Student: The target is an acetyltransferase from Levilactobacillus, with this sequence: MTEPAIFQRALAGQPIDVTREDYQEIPQTVQRTQELLKTFNQRDQTPEQRRVTLSQVVGYSVPESAEVNAPVHSDFGPHIFISDHVFVNQDVMFVDLGGIYLGEGALIGPRATLVTVNHLEGPAHRRDVQAKAIHIEKNAGLVRGRPFSQG

The starting minibinder is: DELVFTIIVDFTANTLTLYADEDSEVFIVSIKFITDGDGDDYVEVTLYYNDKEYTFEFPADEDISEVTIYIRD

Which site on the target are we looking at?

Tutor: The strands at Thr113 to Val115 and Lys132 to Asn139, with their neighboring loops. The starting binder has no reliable placement there. All the structures and outcomes we discuss are computed, and none is measured.

Student: The first design makes the swap A20L in the binder's second strand. With no placement, Ala20 has no contacts to go by. What happens?

Tutor: Predicted affinity increases greatly, and this becomes the current lead. Leu20 forms backbone hydrogen bonds with the target's Glu137 and Asn139 and rests against Lys138. Alanine has the same backbone groups, so the gain probably comes from leucine's larger nonpolar surface and its greater liking for strands.

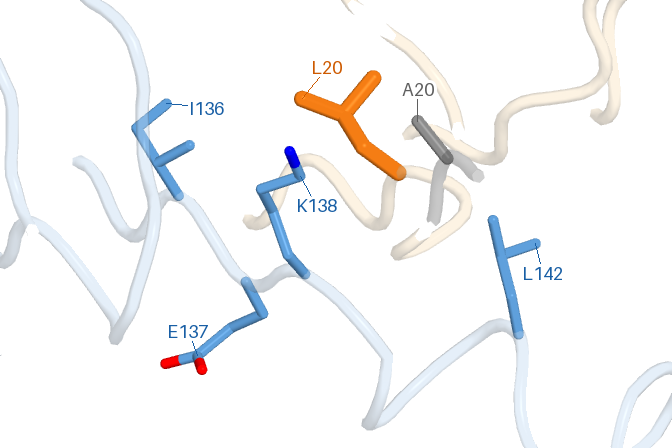
A20L beside target Ile136, Glu137, Lys138 and Leu142, with the old side chain gray, the new one orange and the target blue. Only one of the repeated predictions is pictured each time, with dashes for its possible hydrogen bonds; the text follows the consensus of the predictions, so the two can differ.

Student: What about T15Y with I28S? Thr15 grazes the target's Ala133 and His135. Ile28, in the third strand, pairs its backbone with target Leu107 and Gly109 and leans on Ile108 and Ile136.

Tutor: Predicted affinity is far lower, and the binder loses its placement. Small, polar serine may leave the target's isoleucines uncovered, though the tyrosine could also be responsible.

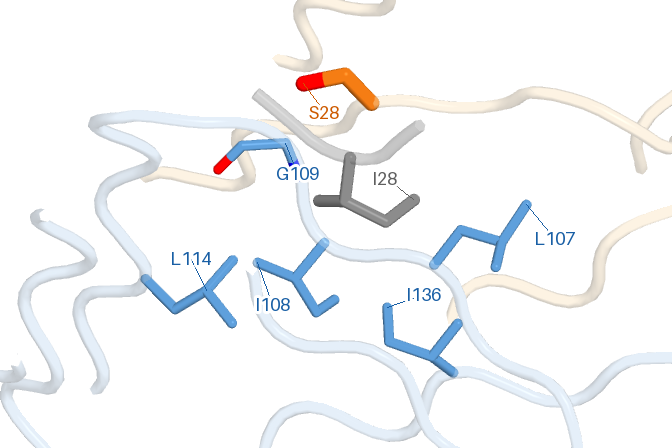
I28S laid onto the earlier pose, near target Leu107, Ile108, Gly109 and Ile136.

Student: And T17L with E22Q? Thr17 lies against the target's His135, while loop residue Glu22 brushes its Lys138 and Asn139.

Tutor: The pair is predicted to be very harmful, leaving no dependable pose. Losing threonine's strand-friendly branching or a negative charge near the lysine might matter, but the two cannot be separated.

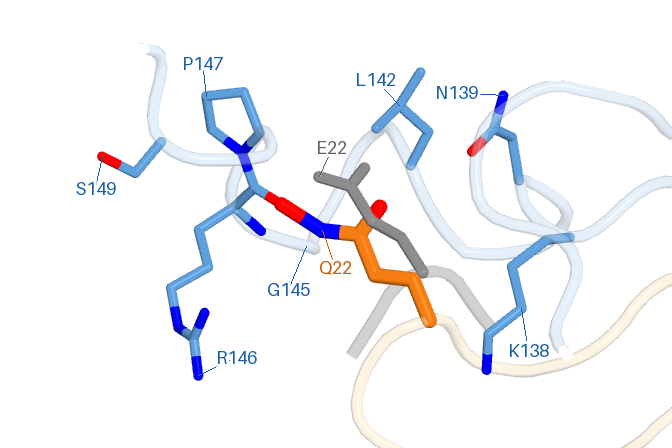
E22Q with target Lys138, Asn139 and Arg146 nearby.

Student: Suppose we combine T15E, E22D and T35V. The first two positions make those light contacts, and third-strand Thr35 hydrogen-bonds to the target's Asn118 and touches its Leu120.

Tutor: Predicted affinity decreases sharply. Glu15 contacts target Ala133 and hydrogen-bonds to His135, and Asp22 meets target Lys138. Val35 touches target Asn118 but lacks threonine's hydroxyl for bonding, although the backbone of binder Phe33 now bonds there. Binder Lys32 also leaves target Thr113. These losses may contribute, but hardly explain so large a drop.

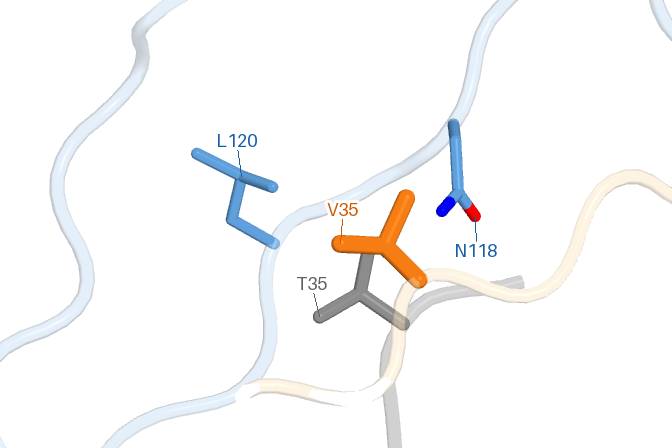
T35V beside target Asn118 and Leu120.

Student: How do T15M and S24E fare? Thr15 has only its faint contacts, and loop residue Ser24 makes a backbone hydrogen bond to the target's Lys138.

Tutor: They are predicted to destabilize the complex severely, and no clear pose survives. Glutamate near lysine sounds attractive, but longer side chains may fit poorly at either position.

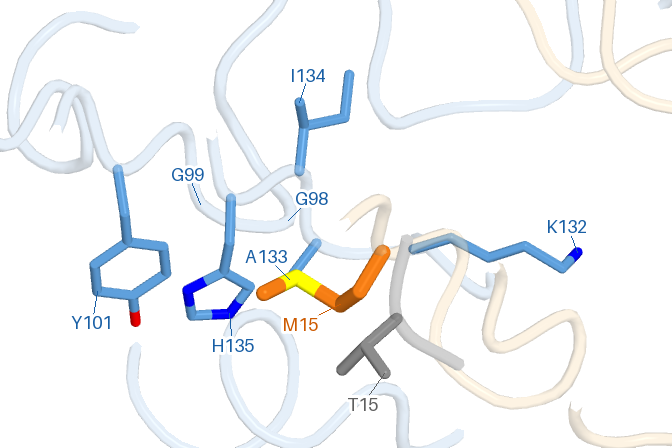
T15M laid onto the earlier pose, near target Lys132, Ala133, Ile134 and His135.

Student: Take L16W with I34V. Leu16 pairs its backbone with the target's Ala133 and His135, and Ile34 has no lasting target contact.

Tutor: Predicted affinity is much lower, with the binder's position unresolved. Tryptophan's bulk may disturb the paired strands, although trimming Ile34 could affect the binder's own fold.

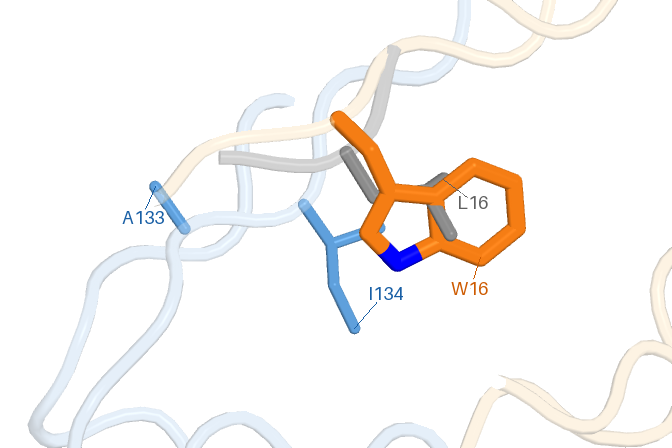
L16W next to target Ala133 and Ile134.

Student: What of L16Y at that same paired position, with D21A? Asp21 only skims the target's Lys138.

Tutor: This is also predicted to be very harmful. Tyr16 keeps the backbone bonds and reaches target Lys132, Ala21 still skims Lys138, and binder Asn14 and Thr15 gain contacts. However, binder Leu18 and Phe33 lose hold of target Ile136 and Ile134, respectively. The ring may shift the strands at the expense of hydrophobic contact, and the lost charge may also count.

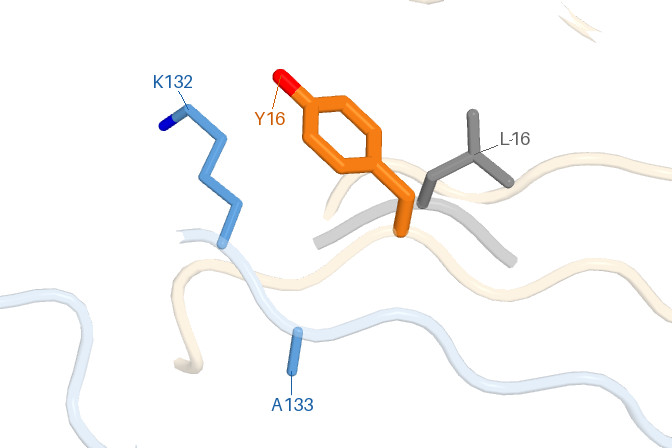
L16Y next to target Lys132 and Ala133.

Student: Then F11L with L20D? Loop residue Phe11 rests on the target's Lys132, and Leu20 lies along its Lys138 while pairing with Glu137 and Asn139.

Tutor: Predicted affinity plunges, and the placement is lost. Aspartate is a poor strand former and offers little nonpolar surface, which fits the earlier advantage of leucine over alanine. Removing the Phe11 ring may add to the damage.

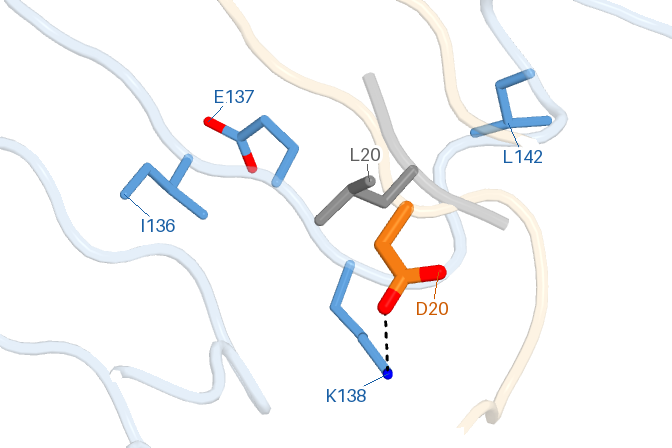
L20D among target Ile136, Glu137, Lys138 and Leu142.

Student: Consider F11Y, L16W and E22Q together. On the target, Phe11 touches Lys132, Leu16 pairs with Ala133 and His135, and Glu22 brushes Lys138 and Asn139.

Tutor: They are predicted to destabilize the complex greatly, with no trustworthy pose. L16W and E22Q have each appeared in a poor combination already, so we learn little about the hydroxyl added at position 11.

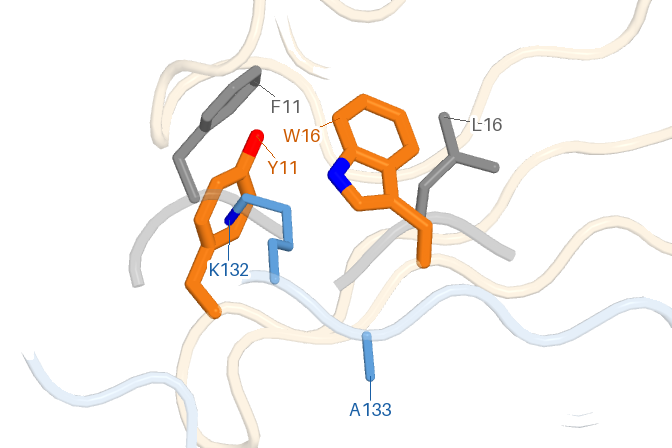
L16W and F11Y with target Lys132 and Ala133.

Student: And V26Y alone? Val26 sits in a loop, just grazing the target's Leu107.

Tutor: Predicted affinity is far lower, and the binder no longer settles anywhere convincingly. This swap alone is responsible, yet so faint a contact doesn't explain it. Perhaps the ring distorts the loop leading into the third strand.

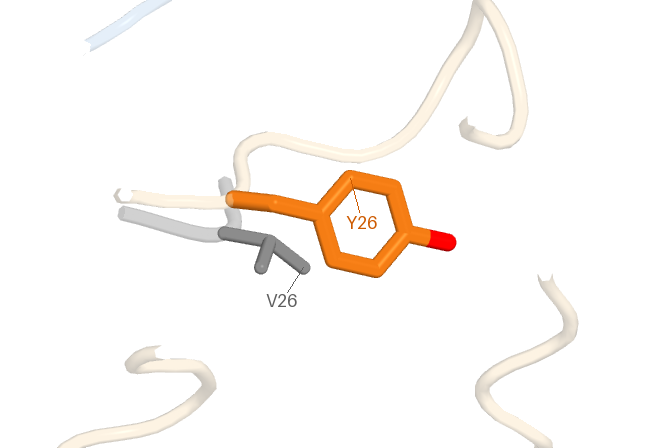
V26Y, with no target residue close enough to be drawn.

Student: How about S24A, V29L and K32E? Ser24 has its backbone bond to the target's Lys138. In the third strand, Val29 pairs with target Thr113, and Lys32 touches target Thr113 and Val115.

Tutor: The set is predicted to be helpful, and all three swaps enter the current lead. Leu29 keeps the pairing and reaches target Gly109. Glu32 retains only the Val115 contact, Ala24 just brushes Lys138, and binder Leu18 loses target Ile136. Leucine's longer reach toward the target loop is a plausible benefit, but no single swap can be credited.

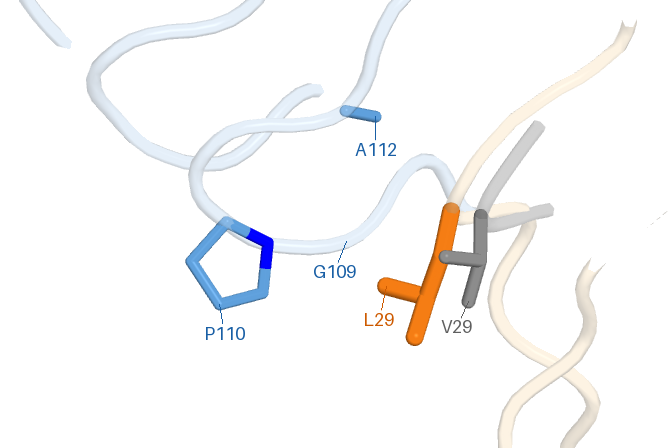
V29L near target Gly109, Pro110 and Ala112.

Student: From there, what do V4M, L16K and E66M do? Val4 and Glu66, in the first and sixth strands, make no steady target contact, while Leu16 still pairs with target Ala133 and His135.

Tutor: Predicted affinity decreases steeply, and no reliable pose remains. A lysine at 16 could be repelled by the target's Lys132, or the methionines could unsettle the binder's fold.

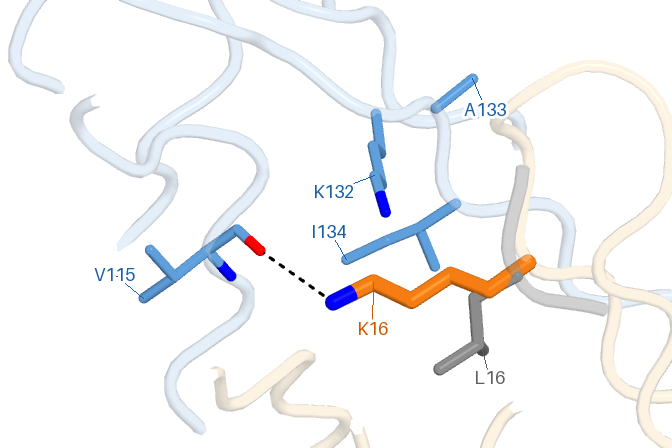
L16K among target Val115, Lys132, Ala133 and Ile134.

Student: And V4Y, L18V and D41F? Val4 has no regular target partner, Leu18 pairs its backbone with target His135 and Glu137, and fourth-strand Asp41 skims target Asn118.

Tutor: Predicted affinity is lower. Val18 keeps the pairing, Tyr4 reaches target Arg144, Phe41 grazes target Gln130, and binder Thr15 settles on target His135. But the binder loses hydrogen bonds from Asn14 to target Gly13 and from Thr35 to target Asn118, along with Phe33's contact with target Ile134. The new rings may nudge it out of position.

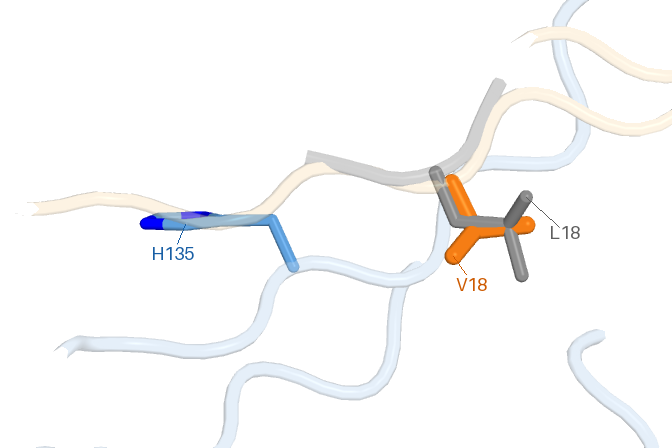
L18V beside target His135.

Student: What if L16V comes alone, at the position paired with the target's Ala133 and His135?

Tutor: It is predicted to be harmless, with no clear gain, so the current lead stays. Val16 preserves the backbone bonds. Binder Glu25 gains contact with target Leu107, while Leu20 loses target Lys138. A modest aliphatic side chain seems sufficient here.

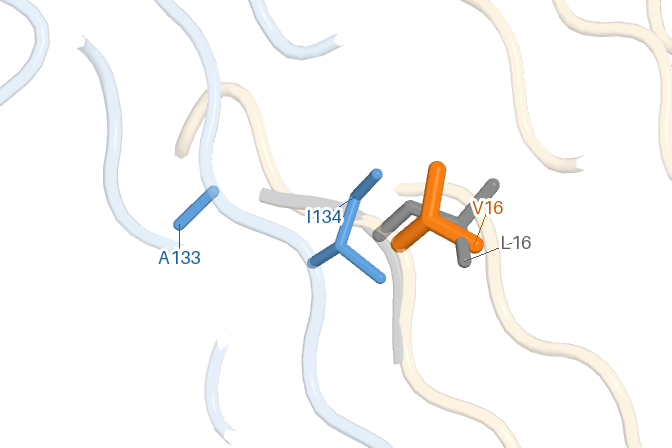
L16V next to target Ala133 and Ile134.

Student: Now L18V with I31V? Leu18 pairs with the target's His135 and Glu137. Third-strand Ile31 pairs with target Thr113 and Val115 and nestles against Leu114, Ile134 and Ile136.

Tutor: Predicted affinity is higher, and both swaps join the current lead. Both valines keep the backbone bonds. Val31 still touches target Leu114 and Ile134, while Val18 takes over Ile136. Binder Val9 and Thr15 gain contacts, and Asn14 and Phe33 give some up. The smaller, strand-favoring residues may fit well together. L18V also appeared in a poorer design, so its companions appear to matter.

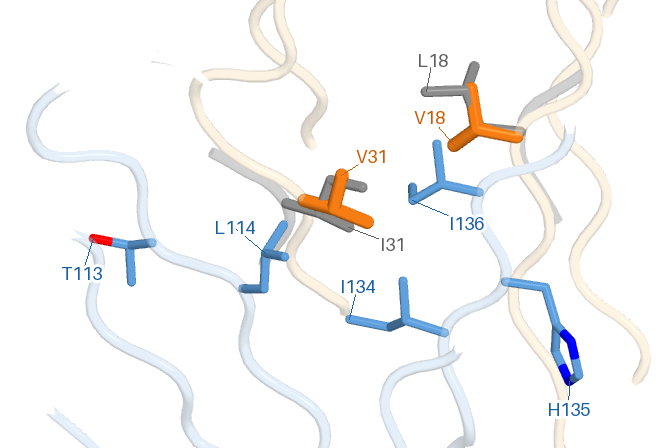
I31V and L18V with target Thr113, Leu114, Ile134, His135 and Ile136.

Student: What does G37I do? Gly37 is in a loop with no persistent target contact.

Tutor: Predicted affinity is essentially unchanged, and the swap is not kept. Ile37 brushes target Glu121 and Gly122, and binder Thr35 gains contact with target Leu120. These peripheral touches probably bury too little surface to matter.

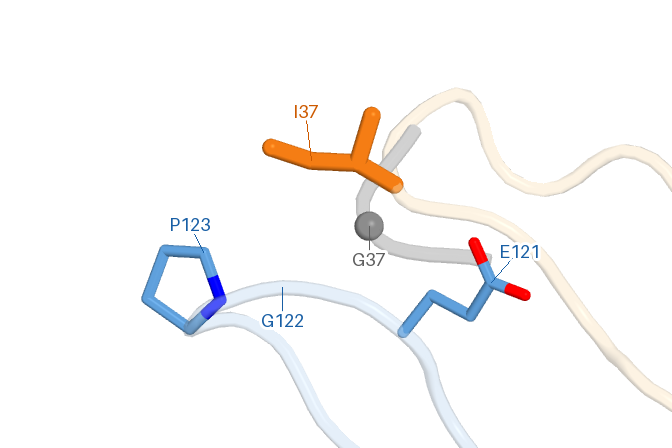
G37I near target Glu121, Gly122 and Pro123.

Student: And E22P, L29Y and E66L? Glu22 now rests on the target's Ala140, Leu29 touches its Gly109 and pairs with Thr113, and Glu66 grazes its Arg144.

Tutor: They are predicted to destabilize the complex. Pro22 adds contact with target Lys138 and Asn139, including a backbone bond to the lysine. Tyr29 extends to target Pro110, and Leu66 has no steady partner. Despite other gains, binder Ile28 loses target Ile136, Val9 loses target Lys132, and Asn14 loses target Gly13. Extra contact at the edges may come at the cost of central fit.

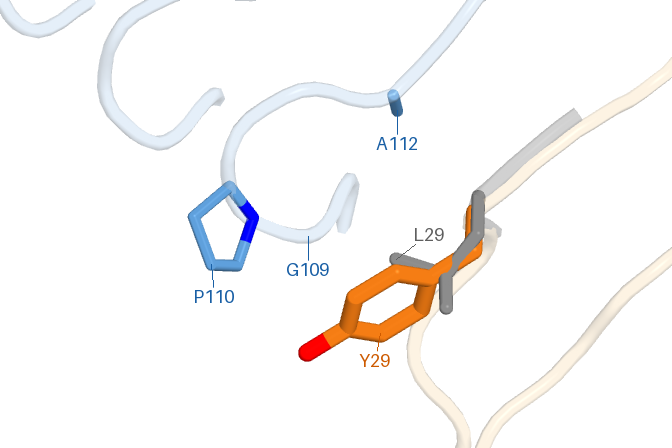
L29Y near target Gly109, Pro110 and Ala112.

Student: How about T15E with N50K? Thr15 now lies against the target's His135, and loop residue Asn50 makes no steady target contact.

Tutor: Predicted affinity is much lower. Glu15 again touches target Ala133 and hydrogen-bonds to His135, while Lys50 finds no partner. Binder Glu22 and Thr35 gain contacts, but Val9 and Asn14 lose some, and Ala24 loses the backbone bond it makes to target Lys138 in the current lead. Every design replacing Thr15 fares badly, suggesting that threonine suits this strand, although it is never changed alone.

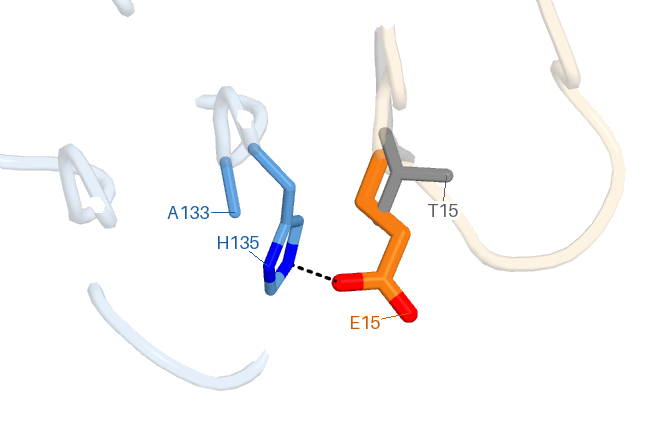
T15E beside target Ala133 and His135.

Student: Which design comes out best overall?

Tutor: The one carrying L18V, A20L, S24A, V29L, I31V and K32E. Its predicted affinity is far higher than the start's, and its modelled interface is confident.

Its sequence is: DELVFTIIVDFTANTLTVYLDEDAEVFILSVEFITDGDGDDYVEVTLYYNDKEYTFEFPADEDISEVTIYIRD

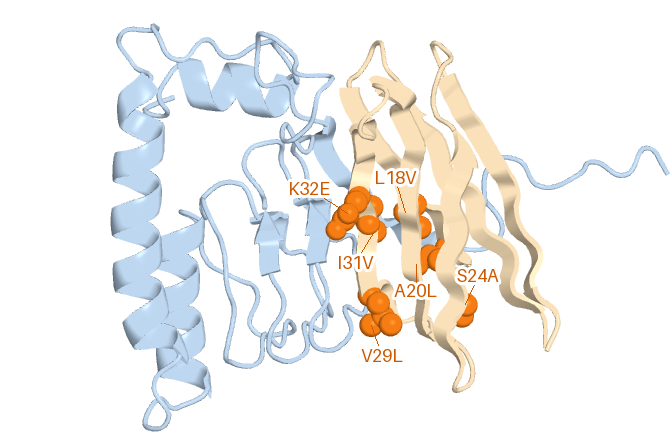
The final complex, with the target pale blue, the binder pale orange and side chains that differ from the start as orange spheres.

Student: So what does this target want from a binder?

Tutor: The predictions favor two binder strands pairing with its backbone. Binder Asn14, Leu16, Val18 and Leu20 follow target Ala133 to Asn139, while Ile28, Leu29 and Val31 pair with the stretch from target Leu107 to Val115.

The favored side chains are mostly moderate and aliphatic. Leucine at 20 has the clearest support, leucine or valine serves at 16, and Val18, Ile28 and Val31 cover the target's Ile108, Leu114, Ile134 and Ile136 between them. The best design also keeps threonines at 15 and 17 against target His135, and phenylalanines at 11 and 33 against target Lys132.

The predictions argue against tyrosine at 26 and, less firmly because those swaps come in groups, against rings or lysine at 16, aspartate at 20, serine at 28 and longer side chains at 15. They favor preserving the paired strands and their hydrophobic fit over collecting extra contacts around the rim.